# Changing an antibody Fv against IacB

The starting design is an antibody Fv modelled against the IacB protein.

Target: MHRVLFCIGINQNFMNATAEEGKQVWQAFSQMMQGIDELPGVTILGIMDDDRIMVGPSATAPWTAYIMADVPDYEAVVTACNFFRTIPVGDGTYKLWKYARVEARIGRELVVPE

Starting design: VH: EVQLVESGGGLVQPGGSLRLSCAASGYTFRFEELNWVRQAPGKGLEWVGWINAILKIKTYAADFKRRFTFSLDTSKSTAYLQMNSLRAEDTAVYYCAKETDSVDPSLLYLDVWGQGTLVTVSS VL: DIQLTQSPSSLSASVGDRVTITCSASQDIDSYLNWYQQKPGKAPKVLIYFASSLQSGVPSRFSGSGSGTDFTLTISSLQPEDFATYYCQQDFFAHLTFGQGTKVEIK

The predicted pose of the binder on its target:
């Protein structure tokens, strides 16, 4: 069992999307979330959109959304990330990967020493 | 290693139906997705479509949407192609093929292919 | 669907010749262009992926180049086992497509 943080960044293709295209991208994103949730042995611990305000140094990061999960093996992590390059958007011309990128941080539960 | 074996091909009359199977073996985990590709005699490769059983998505090339149906039984590690209203131009060798499993964007190609099964649509 | 046009459709060559096959895409596919080799009665086998990356176990006489819409497969010194049909294939869009094929024959 691994503690994984999926880091998701939207790109300029999503930023430039029409309202109709944006709706289709969100539908594909919803399919991706459902796909992760249905992977055997995966437990989603939390999801976050960082769209409020940043407190601290004004460093910029490419990520805007995060999924924390417990995942049974490395192959499940690969499968989850591959949903981005396989899910069709709208009429099926483009894949979700055109609009967003994903990276996975694979680790374990942080244990703070006493 | 992963292996794919197609079966169910044969001779069928125009307007008929046929069900192809693609049995997968050598997996260390789950079989959840597959591509179908066909090749008419003396002709090139033509993508038929793709299924993902986890995502519950089926994507068909435009010419096949109305007549062909994909399904996949993960418990049997077997995918199916149901072909209806068959025409002479559907005569081809039908392959099943699986894409690479990798987050590396450069590793996106059909890695594992079956041997193919011949479908002949003829009076 | 995106069209891939290969050129030439067929060619005759001798062992030792340099062979060049082109693939032109109807839309920009970045570098998501693969090259497959197919021998009669066999399934296709990937040679080149991501336009220019050589698959493990494929001889170094095979090379690929290009990006965007124009791509090239080159065999630097043709060998007897290279007489086959070659296909380009794109995986940039959700609908996969193949070129029509290029048959390489013994002269």
């Amino acid at each position: 069992m691994h503690r994984v943080l999926f880091c998701i960044g939207i790109n300029q293709n999503f930023m430039n999307a029409t309202a109709e295209e944006g709706k289709q991208v969100w539908q594909a994103f919803s399919q991706m979330m459902q796909g992760i949730d249905e992977l055997p042995g995966v437990t989603i611990l939390g999801i976050m959109d960082d769209d409020r305000i940043m407190v601290g140094p004004s460093a910029t990061a490419p990520w805007t959304a995060y999924i924390m999960a417990d995942v049974p093996d490395y192959e499940a992590v690969v499968t989850a990330c591959n949903f981005f390059r396989t899910i069709p958007v709208g009429d099926g011309t483009y894949k979700l990967w055109k609009y967003a990128r994903v990276e996975a941080r694979i680790g374990r539960e942080l244990v703070v020493p006493e | 290693e992963v292996q794919l074996v197609e079966s169910g091909g044969g001779l069928v009359q125009p307007g008929g139906s046929l069900r192809l199977s693609c049995a997968a073996s050598g997996y260390t985990f789950r079989f959840e997705e597959l591509n179908w590709v066909r090749q008419a005699p003396g002709k090139g490769l033509e993508w038929v479509g793709w299924i993902n059983a986890i995502l519950k998505i089926k994507t068909y090339a435009a010419d096949f949407k109305r007549r062909f149906t994909f399904s996949l039984d993960t418990s049997k590690s077997t995918a199916y192609l149901q072909m209806n209203s068959l025409r002479a131009e559907d005569t081809a060798v039908y392959y099943c093929a699986k894409e690479t499993d990798s987050v590396d964007p450069s590793l996106l190609y059909l890695d594992v292919w079956g041997q193919g099964t011949l479908v002949t649509v003829s009076s | 669907d995106i069209q891939l046009t290969q050129s030439p459709s067929s060619l005759s060559a001798s062992v030792g010749d340099r062979v060049t096959i082109t693939c032109s895409a109807s839309q920009d596919i970045d570098s998501y262009l693969n090259w497959y080799q197919q021998k009669p009665g066999k399934a296709p086998k990937v040679l080149i992926y991501f336009a220019s990356s050589l698959q493990s176990g494929v001889p170094s006489r095979f090379s690929g180049s290009g990006s965007g819409t124009d791509f090239t497969l080159t065999i630097s010194s043709l060998q007897p086992e290279d007489f086959a049909t070659y296909y380009c294939q794109q995986d940039f869009f959700a609908h996969l497509t193949f070129g029509q094929g290029t048959k390489v024959e013994i002269k």

H: and L: mark the binder's heavy and light chains, each numbered sequentially; unprefixed residues belong to the target. All structures and outcomes here are computed predictions, and real binding may differ.

CDR-H2 lies against G35, F83 and T86–P88, with H:K56 forming a salt bridge to E38. The CDR-H3 backbone hydrogen-bonds to R85, while CDR-L3 follows the G92–K95 loop. Each mutant is made from, and compared with, the incumbent: the best design so far.

## L:F92E

Q: Is L:F92E predicted to hurt or help binding?

A: It helps, and becomes the incumbent. This CDR-L3 phenylalanine only grazes Y94 and K95, whereas glutamate forms a salt bridge with K98, probably suiting the positive surroundings better. H:R30 also pairs with D73.

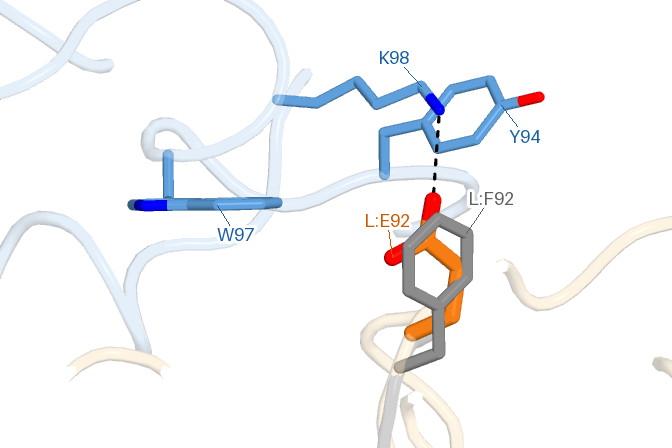
L:F92E near Y94, W97 and K98, with the old side chain gray, the new one orange and target residues blue. These views use one predicted model apiece and draw its polar contacts as dashes; the text goes by what most predictions agree on, which may be fewer bonds.

## H:S106F

Q: Is H:S106F expected to bind better, worse or the same?

A: Better, so it is kept. The CDR-H3 serine has no stable contact. Phenylalanine nestles against C81, R85, W97 and V102, likely burying nonpolar surface, and its backbone hydrogen-bonds to N82 and R85. L:D91 also engages R85, although H:V103 and H:P105 lose their packing.

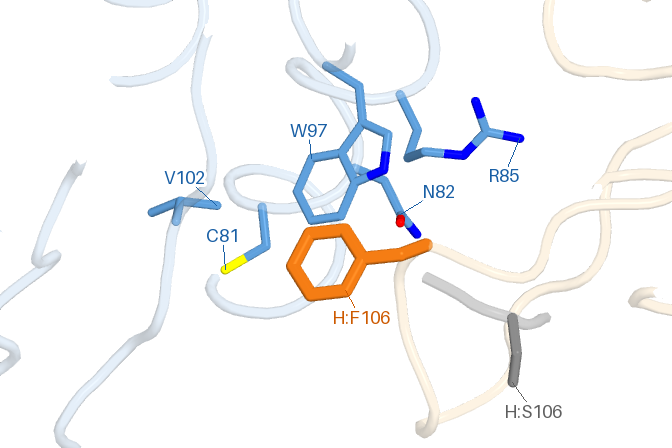
H:S106F with C81, N82, R85, W97 and V102, the old binder overlaid on the new pose.

## H:I54F

Q: Before I order H:I54F, is it predicted to hurt binding?

A: Yes, binding suffers. In CDR-H2, isoleucine touches G35 and L39. Phenylalanine adds E38 and F83, but the H:K56–E38 salt bridge disappears, which may outweigh the extra packing.

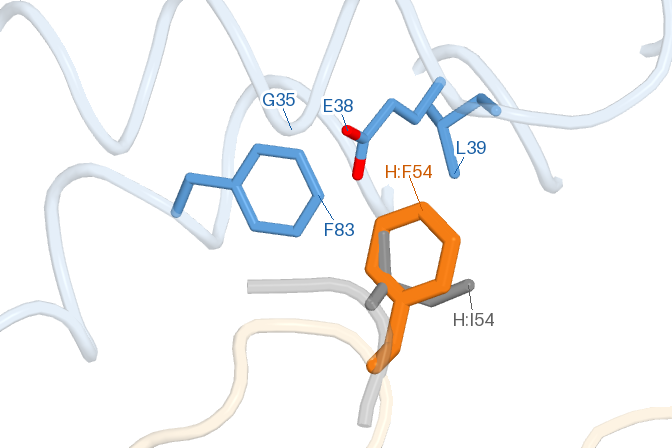
H:I54F with G35, E38, L39 and F83.

## L:A94L

Q: Does L:A94L improve modelled binding?

A: No, it declines sharply. Leucine keeps alanine's contacts with P88 and G92 and its backbone bond to T93, and reaches K95. However, L:Y32 loses its hydrogen bond to W97 and H:L108 leaves N82. The added bulk may shift the fit.

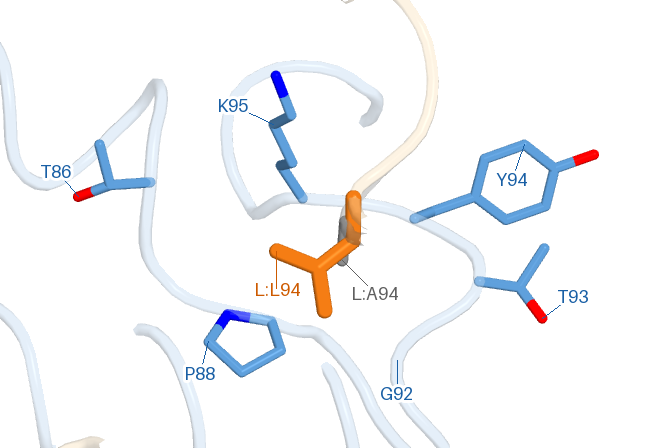
L:A94L with P88, G92, T93 and K95.

## H:F31Y, H:E33N, H:I54H and L:L96Y

Q: Are these changes together predicted to hurt or help binding?

A: They help, and all carry forward. H:Y31 in CDR-H1 newly meets L39 and T79. H:H54 adds E38 and F83 to isoleucine's contacts and hydrogen-bonds to the G35 backbone, with the H:K56 salt bridge intact. H:N33 and L:Y96 only brush the target. L:E92 now pairs with R85, while H:F29 leaves E75. No single change can take the credit.

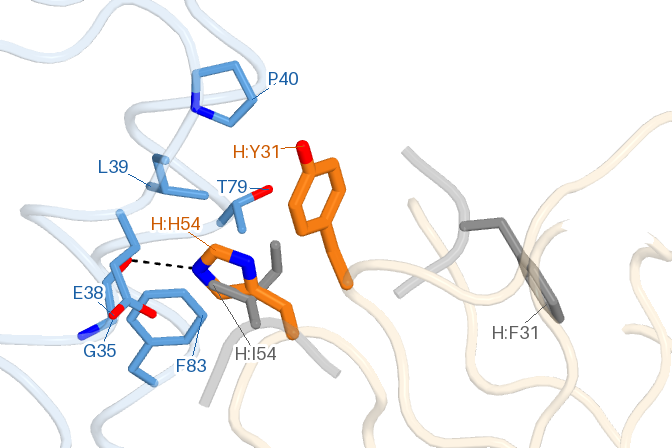
H:I54H and H:F31Y with G35, E38, L39, T79 and F83.

## H:T59F, H:S102T, L:Y32T and L:A94V

Q: Should this mutant's predicted binding be better, worse or the same?

A: Much worse. H:F59 gains G92, and H:T102 remains peripheral. L:T32 gives up tyrosine's R85 packing and W97 hydrogen bond, while L:V94 touches more of the target loop but loses the T93 backbone bond. Either loss could contribute.

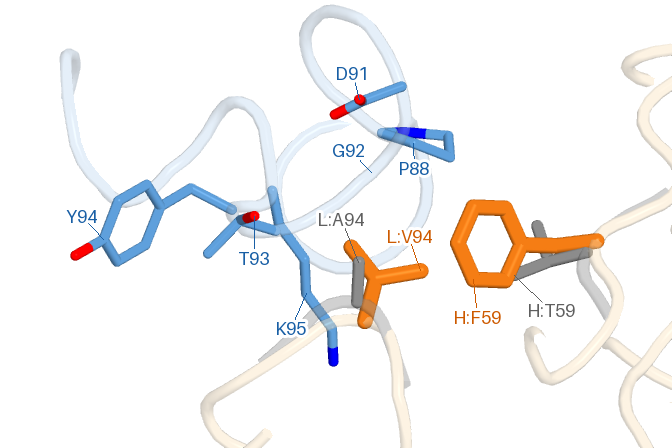
L:A94V and H:T59F with P88, G92, T93, Y94 and K95.

## L:Y32D

Q: Before I order L:Y32D, is it expected to hurt binding?

A: Yes. This CDR-L1 tyrosine rests against R85 and hydrogen-bonds to W97. Aspartate instead forms a salt bridge with R85, but L:E92 loses its own, and L:D91 loses its backbone bond there. The new charge seems to displace existing partners rather than add to them.

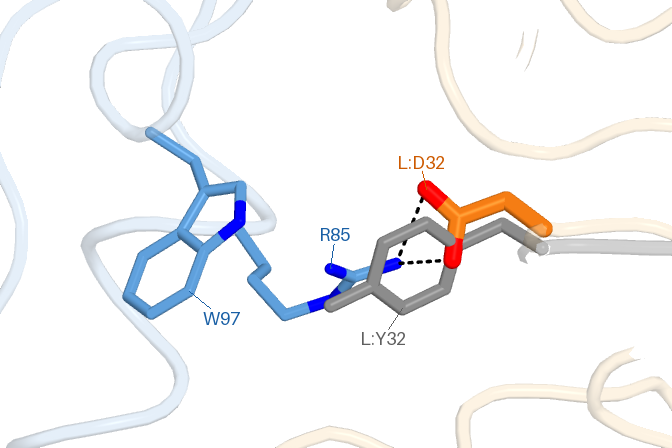
L:Y32D with R85 and W97.

## H:W50Y, H:S102Y, H:F106Q and L:D91Q

Q: Does this combination improve predicted binding?

A: No, it falls steeply. H:Q106 and L:Q91 have no stable contacts, stripping away the phenylalanine's packing and the aspartate's bonds to R85 and K95. H:Y50 loosens the T86 contact. H:Y102 gains N82, apparently too little compensation.

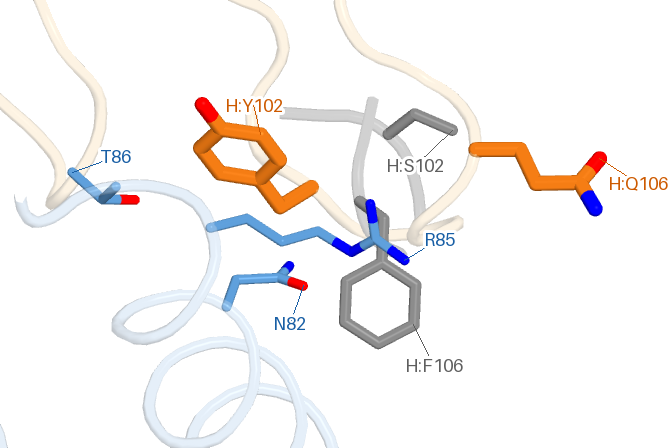
H:F106Q and H:S102Y with N82, R85 and T86, the old binder overlaid on the new pose.

## H:L55V

Q: Does H:L55V hurt or help modelled binding?

A: It hurts badly. Leucine in CDR-H2 spans F83, T86 and I87; valine retains only F83. Although still hydrophobic, it is probably too short to fill this patch.

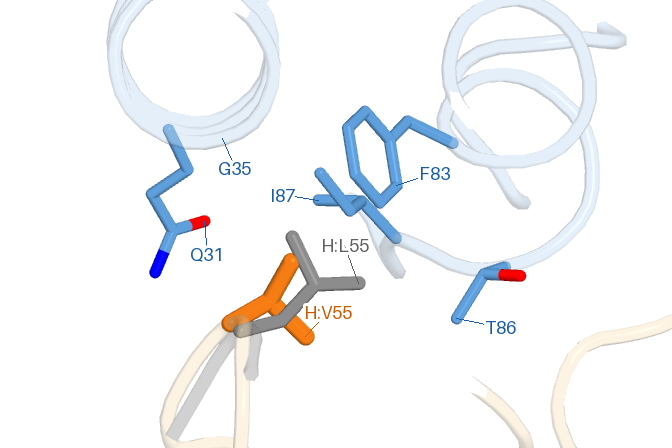
H:L55V with F83, T86 and I87.

## L:Y32S

Q: Is L:Y32S predicted to bind better, worse or the same?

A: Worse. Serine hydrogen-bonds to R85 but loses tyrosine's packing there and its bond to W97. L:D91's backbone bond to R85 also goes. As with aspartate, a short polar group seems unable to replace the ring's reach.

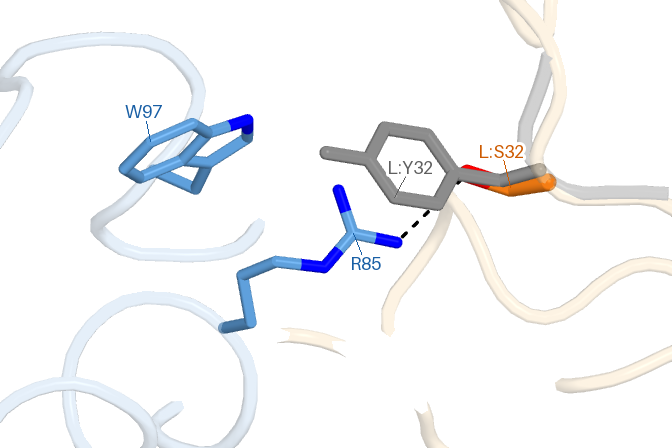
L:Y32S with R85 and W97.

## H:F106H

Q: Before I order H:F106H, is binding expected to suffer?

A: Yes. Histidine holds none of phenylalanine's contacts steadily, despite gains elsewhere at P40 and K98. Its smaller, more polar ring probably suits the surface around C81, W97 and V102 poorly.

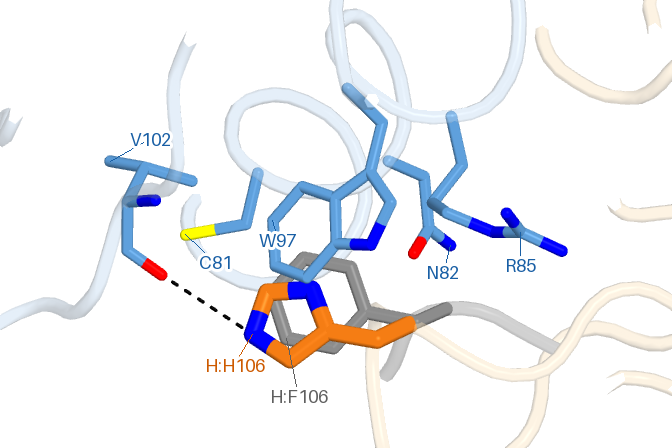
H:F106H with C81, N82, R85, W97 and V102.

## H:H54L, H:I57L, H:T100F and H:P105L

Q: Does this set improve computed binding?

A: No, it drops greatly. H:L54 loses histidine's contact and hydrogen bond with G35, and H:L57 trades P88 for Q31. Neither H:F100 nor H:L105 finds a stable partner. Removing the proline might also loosen CDR-H3, but these effects cannot be separated.

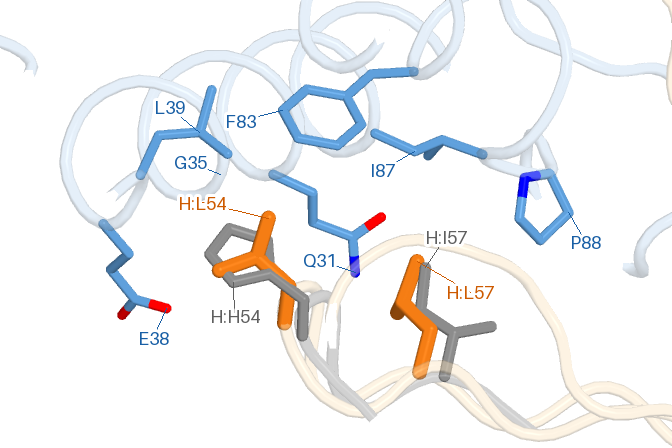
H:H54L and H:I57L with Q31, G35, E38, I87 and P88.

## H:I57L

Q: Is H:I57L alone predicted to hurt or help binding?

A: Neither; it is about level, and the incumbent stays. Leucine keeps I87 but loses P88, suggesting that this CDR-H2 position tolerates a similar hydrophobe. This change alone does not explain the previous mutant's drop.

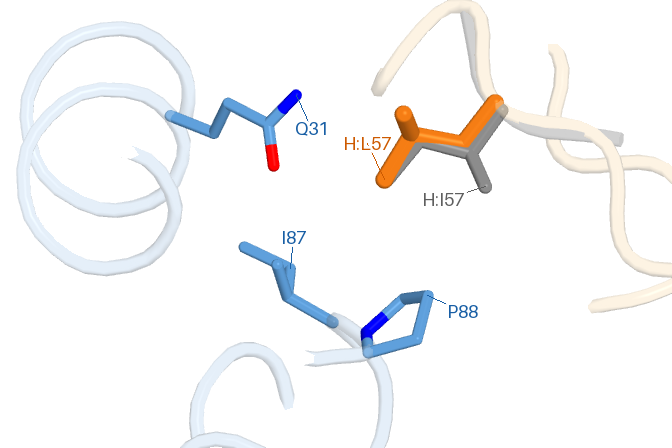
H:I57L with Q31, I87 and P88.

## L:E92Y

Q: Is modelled binding better, worse or the same with L:E92Y?

A: Worse. Tyrosine trades the R85 salt bridge for contact with W97, while H:F106 loses C81 and W97. Together with the original phenylalanine, this suggests that the position prefers an acid to a ring.

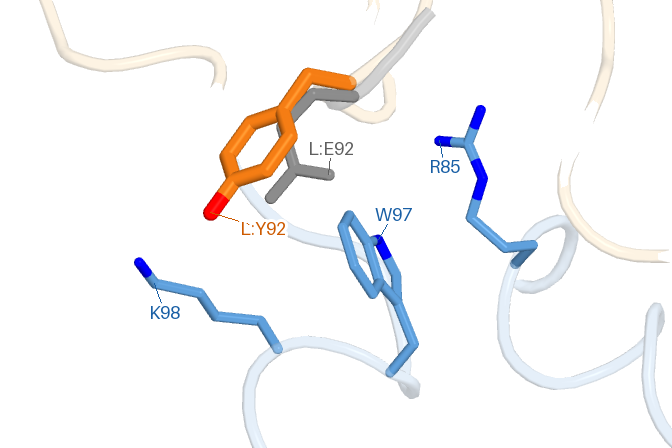
L:E92Y with R85, W97 and K98.

## H:S102G, H:F106Q, L:Y32M and L:A94L

Q: Before I order this mutant, is it predicted to hurt binding?

A: Yes, severely. H:Q106 retains only a backbone bond to R85. L:M32 still lies against R85 but loses the W97 hydrogen bond, and L:E92's salt bridge goes. H:G102 remains peripheral. L:A94L, already costly alone in an earlier incumbent, again reaches K95. Blame may be shared.

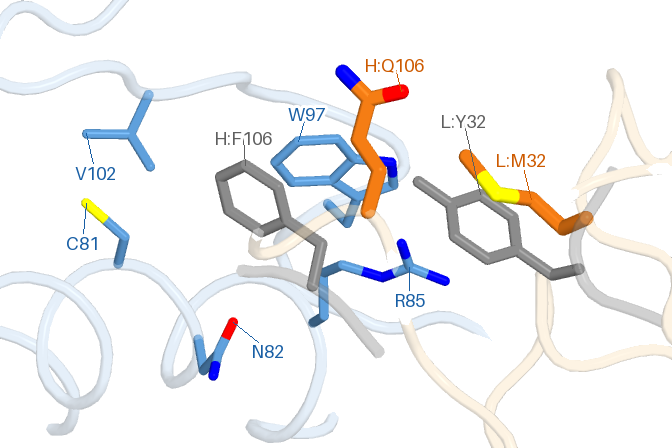
H:F106Q and L:Y32M with C81, R85, W97 and V102.

## The resulting design

The overall best carries H:F31Y, H:E33N, H:I54H, H:S106F, L:F92E and L:L96Y. It is predicted to bind far better than the start, with a confidently modelled interface.

Final design: VH: EVQLVESGGGLVQPGGSLRLSCAASGYTFRYENLNWVRQAPGKGLEWVGWINAHLKIKTYAADFKRRFTFSLDTSKSTAYLQMNSLRAEDTAVYYCAKETDSVDPFLLYLDVWGQGTLVTVSS VL: DIQLTQSPSSLSASVGDRVTITCSASQDIDSYLNWYQQKPGKAPKVLIYFASSLQSGVPSRFSGSGSGTDFTLTISSLQPEDFATYYCQQDEFAHYTFGQGTKVEIK

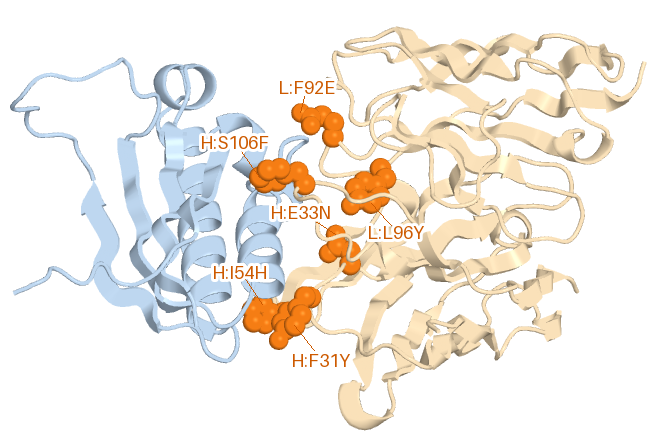
The final complex, with the target pale blue, the binder pale orange and side chains that differ from the start as orange spheres.

## What IacB wants from a binder

The predictions favor surrounding R85 with both rings and acids: H:F106 against C81, W97 and V102, L:Y32 reaching W97, and L:D91 and L:E92 supplying salt bridges.

They also favor leucine at H:55 to span F83, T86 and I87, isoleucine or leucine at H:57, and a small alanine at L:94 beside the target loop. H:H54 at G35 and H:Y31 at L39 and T79 fit well, though their support comes only from a combined mutant.

The predictions argue against polar replacements at H:106, short side chains at H:55 or L:32, a ring at L:92, bulk at L:94, and extra packing that costs the H:K56–E38 salt bridge.